Student: How does a nanobody grip a surface where acidic side chains lie among greasy ones? The target is an F5/8 type C domain-containing protein from Salegentibacter.

Target: MNKNDDAEKIIDADENSVWTKQGKLPQEVIVDLGKTYNLKGFTYLPQQSRWLQGVIADYEFMLSENGKQWQKVSEGEFSNIKNNPIEQLIEFKTTKARYFKFVGKRSADDTEVFGIAEIGVITE

Starting nanobody: QVQLVESGGGLVQAGDSLRLSCAASGLTVSDYSVGWFRQAPGREREFVASINRQGFKIYGTDSVKGRFAISRDNAKNTMYLQMNSLKPEDTAVYYCAAWQRDRGGGSESYWGQGTQVTVSS

Computed backbone of the complex, before any changes:
Amino acid sequence: MNKNDDAEKIIDADENSVWTKQGKLPQEVIVDLGKTYNLKGFTYLPQQSRWLQGVIADYEFMLSENGKQWQKVSEGEFSNIKNNPIEQLIEFKTTKARYFKFVGKRSADDTEVFGIAEIGVITE
Amino acid sequence: QVQLVESGGGLVQAGDSLRLSCAASGLTVSDYSVGWFRQAPGREREFVASINRQGFKIYGTDSVKGRFAISRDNAKNTMYLQMNSLKPEDTAVYYCAAWQRDRGGGSESYWGQGTQVTVSS
């Protein structure tokens, strides 16, 4: 963890090799952080490929302490992400969790591709 | 020369368990994100589970997280996928992989040859 566990990003995947999933949306990814944190937000860097397939526009973000019972802490649409595919930062009410789930409900180009270049959480 | 060698695949019955191993040489597994992908005939390769360099475990779905457990033994330079409560839909060739982002914004990835897992009902 970075200094005193403040605001640390988790970098999970390279969109060109490992984190593009073909198939009908919604699709999801689940991360076990290894211990409980007080989380106050998440970051999403969409796939950076030239054609921008798999850039998620509609999402849900869920948290869990035990990996079995999930609390939705955010959902919505990333504004203009197709035209401006920069890192998104979404804040939510501080919630204690060990696991998070990012659900891609719709891609920005309406294709059935789920892509992530980076995904992470923000701790208190 | 980097090599990733999978082992532990086979034919099992629904409900059985298997443990896949991926032994690495030519790289140190703790310096990479390491994980498992699978591909069934006629389907796209899909992400199963990984451990990133910080030790966070990433799973592709609730179904996998609830049944599969990924782990890494840095002393043996080996990663594992414990697969429990296997179902016919888990039938696939399982590949281990190691990847990292380089300084130029690109990526470096290595893949094993694959090991077949077949789950019959």

Tutor: It has to bury the greasy groups without stranding charges away from water. Every structure and outcome here is computed, not measured. Numbering runs sequentially along each chain, without an antibody scheme. Mutations are all in the binder, and each step is compared with the reference, the best design so far.

Student: What do Tyr59Asn and Arg101Lys do?

Tutor: Predicted affinity falls sharply. In the reference, Tyr59 in CDR2 makes a backbone-to-backbone hydrogen bond with target Ile30, and Arg101 in CDR3 forms a salt bridge with target Glu118. Lysine keeps the charge with less reach, but the variant has no reliable pose in which to examine that.

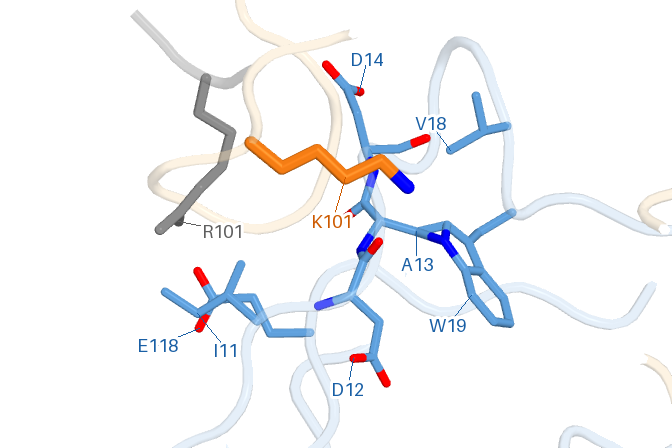
Arg101Lys overlaid on the reference pose near target Asp12 and Glu118, with the old side chain gray, the new one orange and target residues blue. Throughout, dashed lines are the polar contacts of just the one model drawn; the text follows the consensus of the predictions, so the two can differ.

Student: And Ile58Thr with Tyr59Pro?

Tutor: They are predicted to impair binding severely, leaving the placement uncertain. Ile58 in CDR2 rests against target Trp19 and Val31, which probably suit polar threonine less. Proline lacks an amide hydrogen and could disrupt the backbone pairing with target Ile30.

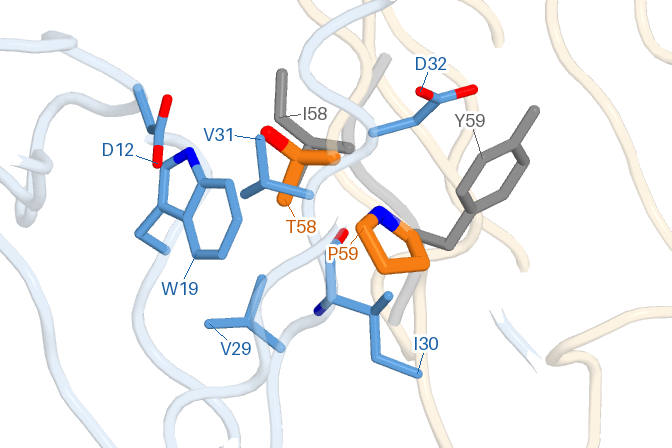
Ile58Thr and Tyr59Pro overlaid on the reference pose beside target Trp19, Ile30 and Val31.

Student: How about Tyr59Thr and Arg101Trp?

Tutor: The modelled interface deteriorates badly, with no dependable docking. Tryptophan cannot form a salt bridge with target Glu118, though the loss of the ring at binder position 59 may matter as much.

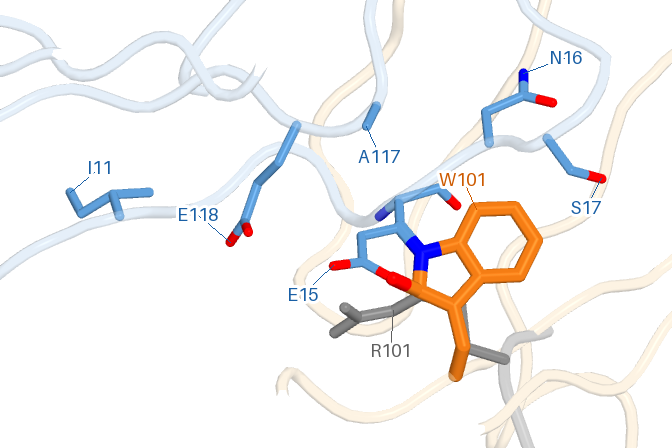
Arg101Trp near target Ile11 and Glu118.

Student: Tyr59Asn together with Arg101Tyr?

Tutor: Predicted affinity is far lower, and the pose is unresolved. Asn59 has now fared poorly with both a charged and a neutral residue at 101, which casts suspicion on it without isolating it.

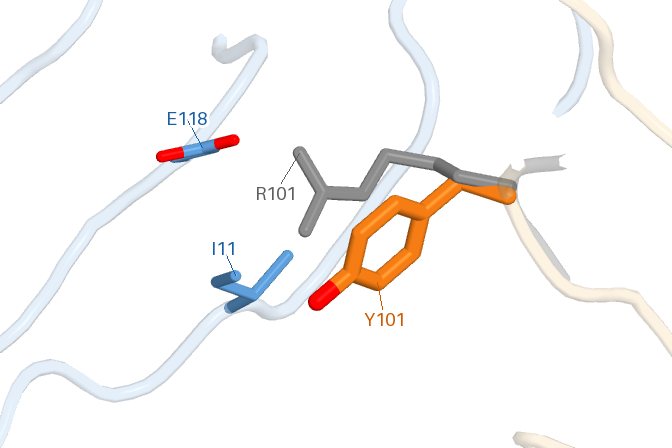
Arg101Tyr overlaid on the reference pose near target Ile11 and Glu118.

Student: What happens with Phe56Ile and Ser107Ile?

Tutor: They are predicted to boost binding, and both carry forward. In CDR2, Ile56 keeps the phenylalanine's contacts with target Ile10 and Leu33. In CDR3, Ile107 gives up serine's hydrogen bond to target Asp14 but lies against both Ala13 and Asp14. Extra nonpolar contact may repay the lost bond, although neither mutation can be credited alone.

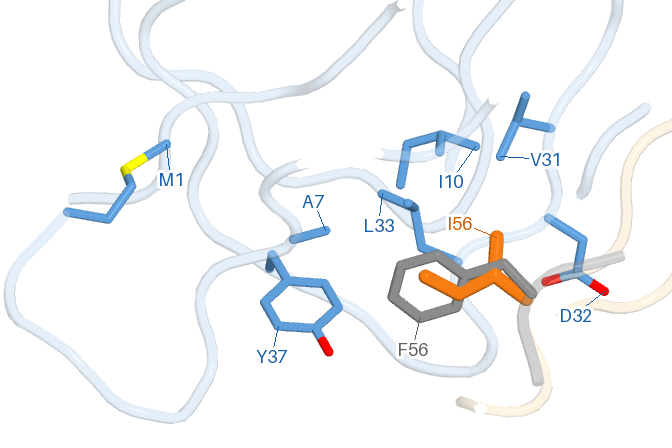
Phe56Ile beside target Ile10 and Leu33.

Student: Lys57Tyr and Ile107Lys?

Tutor: Predicted affinity falls steeply, and no trustworthy pose emerges. Lys57 in CDR2 pairs its backbone with target Asp32, and its charge may also suit that acidic neighbor. Lysine at 107 might look attractive near target Asp14, but it replaces a hydrophobic contact with Ala13.

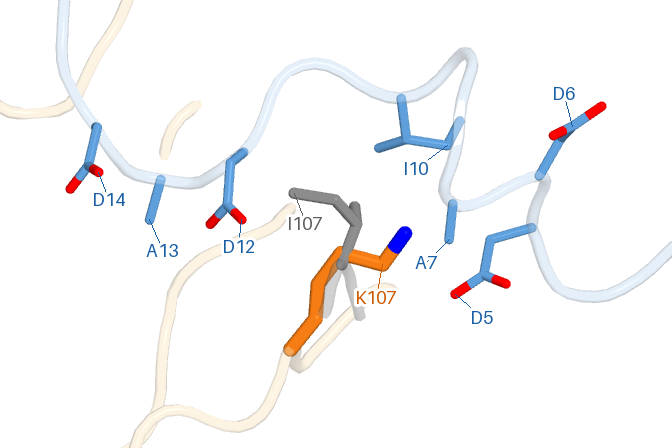
Ile107Lys near target Asp12, Ala13 and Asp14.

Student: What about Ile58Val and Tyr59Phe?

Tutor: The modelled interface improves, making this the reference. Ile58 was touching target Ile10 and Val31, whereas Val58 meets Ile11, Trp19 and Val31. Phe59 retains the backbone bond to target Ile30. Each residue is trimmed while keeping its basic shape, perhaps allowing a closer fit.

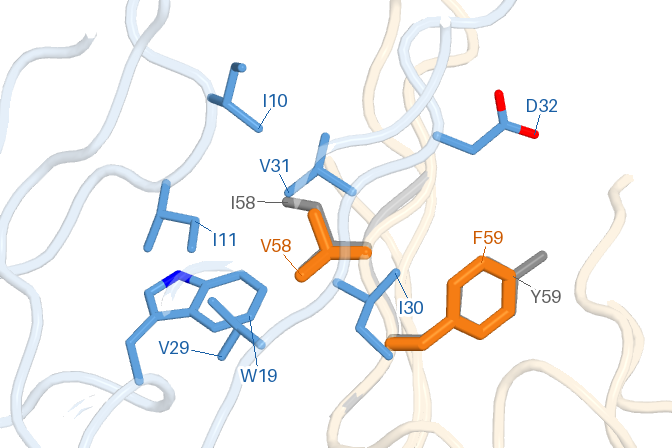
Ile58Val and Tyr59Phe beside target Ile11, Trp19, Ile30 and Val31.

Student: And Ile56Tyr with Phe59Tyr?

Tutor: That pair is predicted to diminish binding greatly, with no settled pose. Tyrosine may suit target Ile10 and Leu33 less well than isoleucine does. Yet earlier designs accommodated Phe56 and Tyr59, so the contacts don't explain such a large drop.

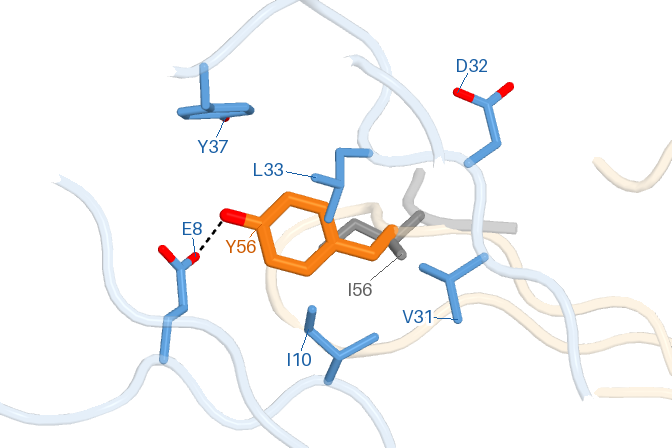
Ile56Tyr near target Glu8, Ile10 and Leu33.

Student: Ile56Asp and Ile107Lys?

Tutor: Predicted affinity is much lower, and the binder cannot be placed with confidence. Both mutations put charge where isoleucine met nonpolar groups: target Ile10 and Leu33 for position 56, and Ala13 for 107. Stripping water from those charges is probably costly.

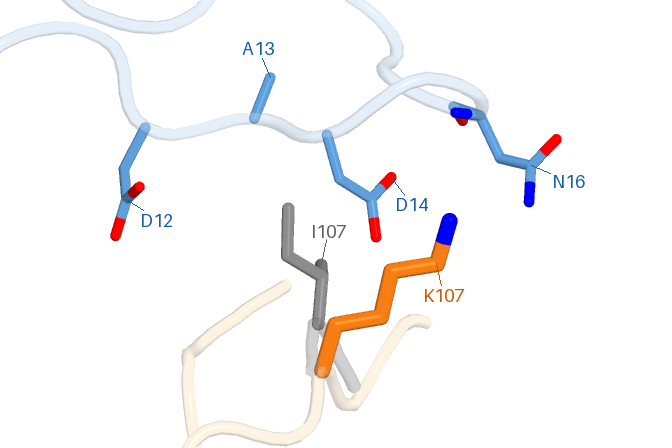
Ile107Lys overlaid on the reference pose near target Ala13 and Asp14.

Student: How do Lys57Asp and Ile107Leu fare?

Tutor: The modelled interface deteriorates drastically, and its geometry is uncertain. Leucine could plausibly still cover target Ala13. Aspartate is the likelier problem, since it brings negative charge to the residue paired with target Asp32, but that is an inference.

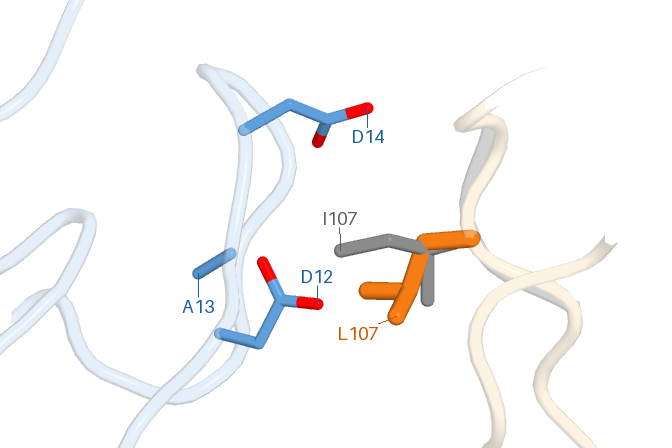
Ile107Leu overlaid on the reference pose beside target Asp12, Ala13 and Asp14.

Student: Phe59Met with Arg101Tyr?

Tutor: They are predicted to impair binding heavily, again without a credible pose. By now Arg101 only grazes target Asp12, Ala13 and Glu118. Methionine could keep the backbone bond to target Ile30, so the ring at 59, or arginine's charge near those acids, may matter more than the contacts suggest.

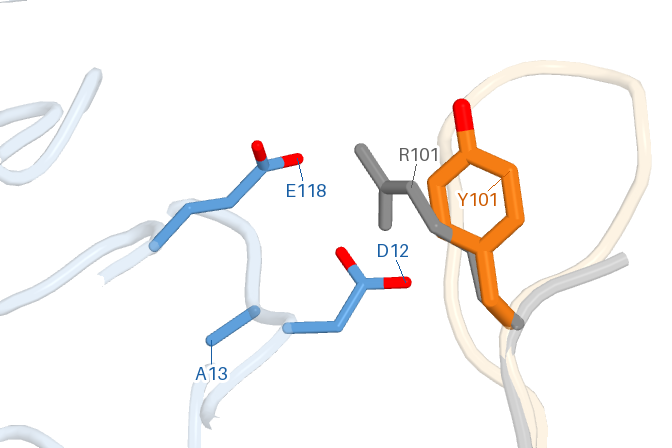
Arg101Tyr overlaid on the reference pose near target Asp12, Ala13 and Glu118.

Student: What do Gln54Lys and Ser109Val do?

Tutor: Predicted affinity rises, and the reference takes both. Neither old residue had a lasting target contact. Lys54 in CDR2 now brushes target Ile10, and Val109 in CDR3 lightly meets target Val18. Added positive charge and nonpolar surface could help, but such faint contacts hardly explain the gain.

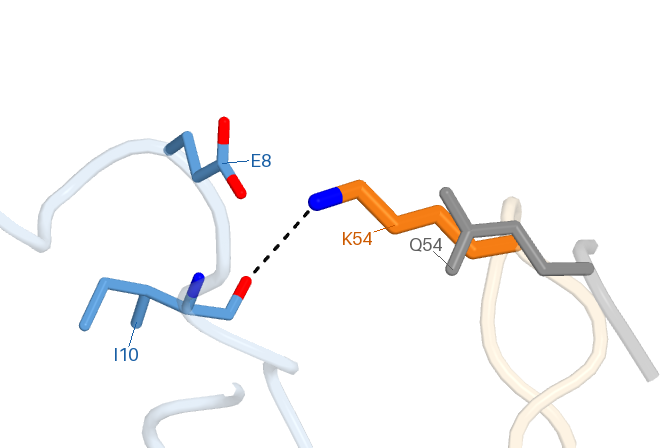
Gln54Lys near target Glu8 and Ile10.

Student: Ser33Tyr and Ile107Asn?

Tutor: Predicted affinity is far lower. Binder Ser33 in CDR1 had no consistent contact, while Tyr33 hydrogen-bonds to the backbone of target Lys9. Ile107 skimmed target Glu15 and Val18, while Asn107 sits against Asp14. The contacts don't account for the loss, so a new hydrogen bond is no guarantee of progress.

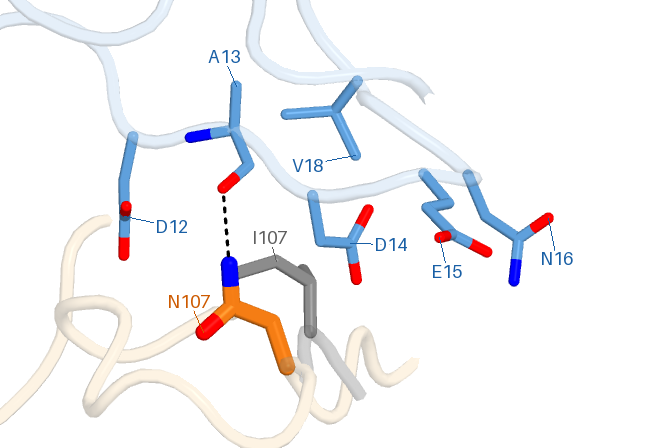
Ile107Asn near target Asp14, Glu15 and Val18.

Student: And Val58Glu with Phe59Ile?

Tutor: They are predicted to diminish binding markedly, leaving no clear docking. Glutamate would put a charge where valine meets target Val31, probably a poor match, and the residue paired with target Ile30 loses its ring.

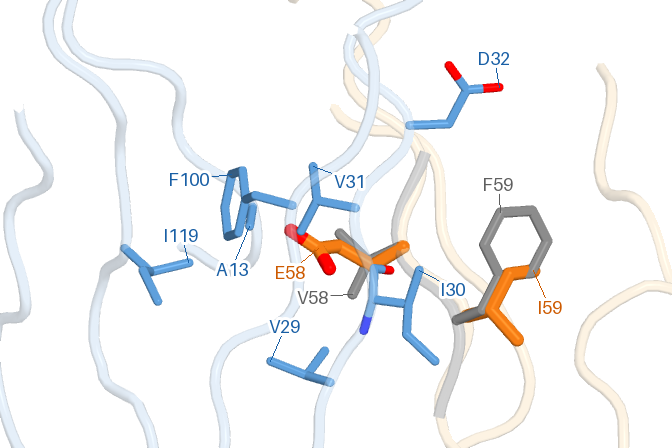
Val58Glu and Phe59Ile overlaid on the reference pose beside target Ile30, Val31 and Asp32.

Student: What about Ile56Tyr and Trp99Asn?

Tutor: Predicted affinity falls, so the reference stays. Ile56 touched target Ile11 and Leu33; Tyr56 meets Ile10 and Leu33 and hydrogen-bonds to Glu8. Binder Asp62 also gains a hydrogen bond to target Trp70. However, CDR3's Trp99 lay against target Val18, whereas Asn99 only skirts Asp14, Glu15, Ser17 and Val18. Lost hydrophobic cover may outweigh the new bonds.

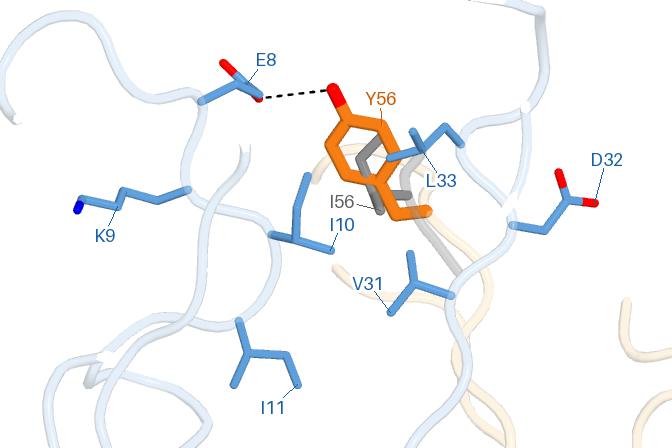
Ile56Tyr near target Glu8, Ile10 and Leu33.

Student: Which design comes out best overall?

Tutor: The one carrying Gln54Lys, Phe56Ile, Ile58Val, Tyr59Phe, Ser107Ile and Ser109Val. Its predicted affinity is far higher than the starting design's, and its interface is modelled with confidence.

Final nanobody: QVQLVESGGGLVQAGDSLRLSCAASGLTVSDYSVGWFRQAPGREREFVASINRKGIKVFGTDSVKGRFAISRDNAKNTMYLQMNSLKPEDTAVYYCAAWQRDRGGGIEVYWGQGTQVTVSS

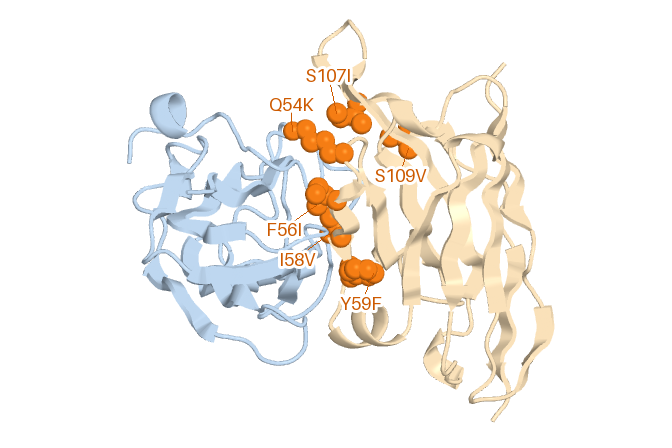
The whole final complex, with the target pale blue, the binder pale orange and side chains that differ from the start as orange spheres.

Student: So what does this target want from a binder?

Tutor: The predictions favor a CDR2 strand whose positions 57 and 59 pair backbones with target Asp32 and Ile30. They favor lysine at 57, an aromatic ring at 59, and branched hydrophobic side chains at 56 and 58 against target Ile11, Leu33 and Val31.

Binder Phe37, Phe47, Trp99 and Trp111 supply aromatic cover for target Val18 and Trp19. Polar anchors include binder Asn52 to the backbone of target Asp12, and binder Asp62 in a salt bridge with target Lys101. At the margins, the favored design keeps Arg101 and has Lys54, Ile107 and Val109.

The predictions discourage acids at binder positions 56 to 58, nonaromatic residues at 59, lysine at 107 and giving up Trp99. Since mutations came in pairs, each individual preference remains an inference.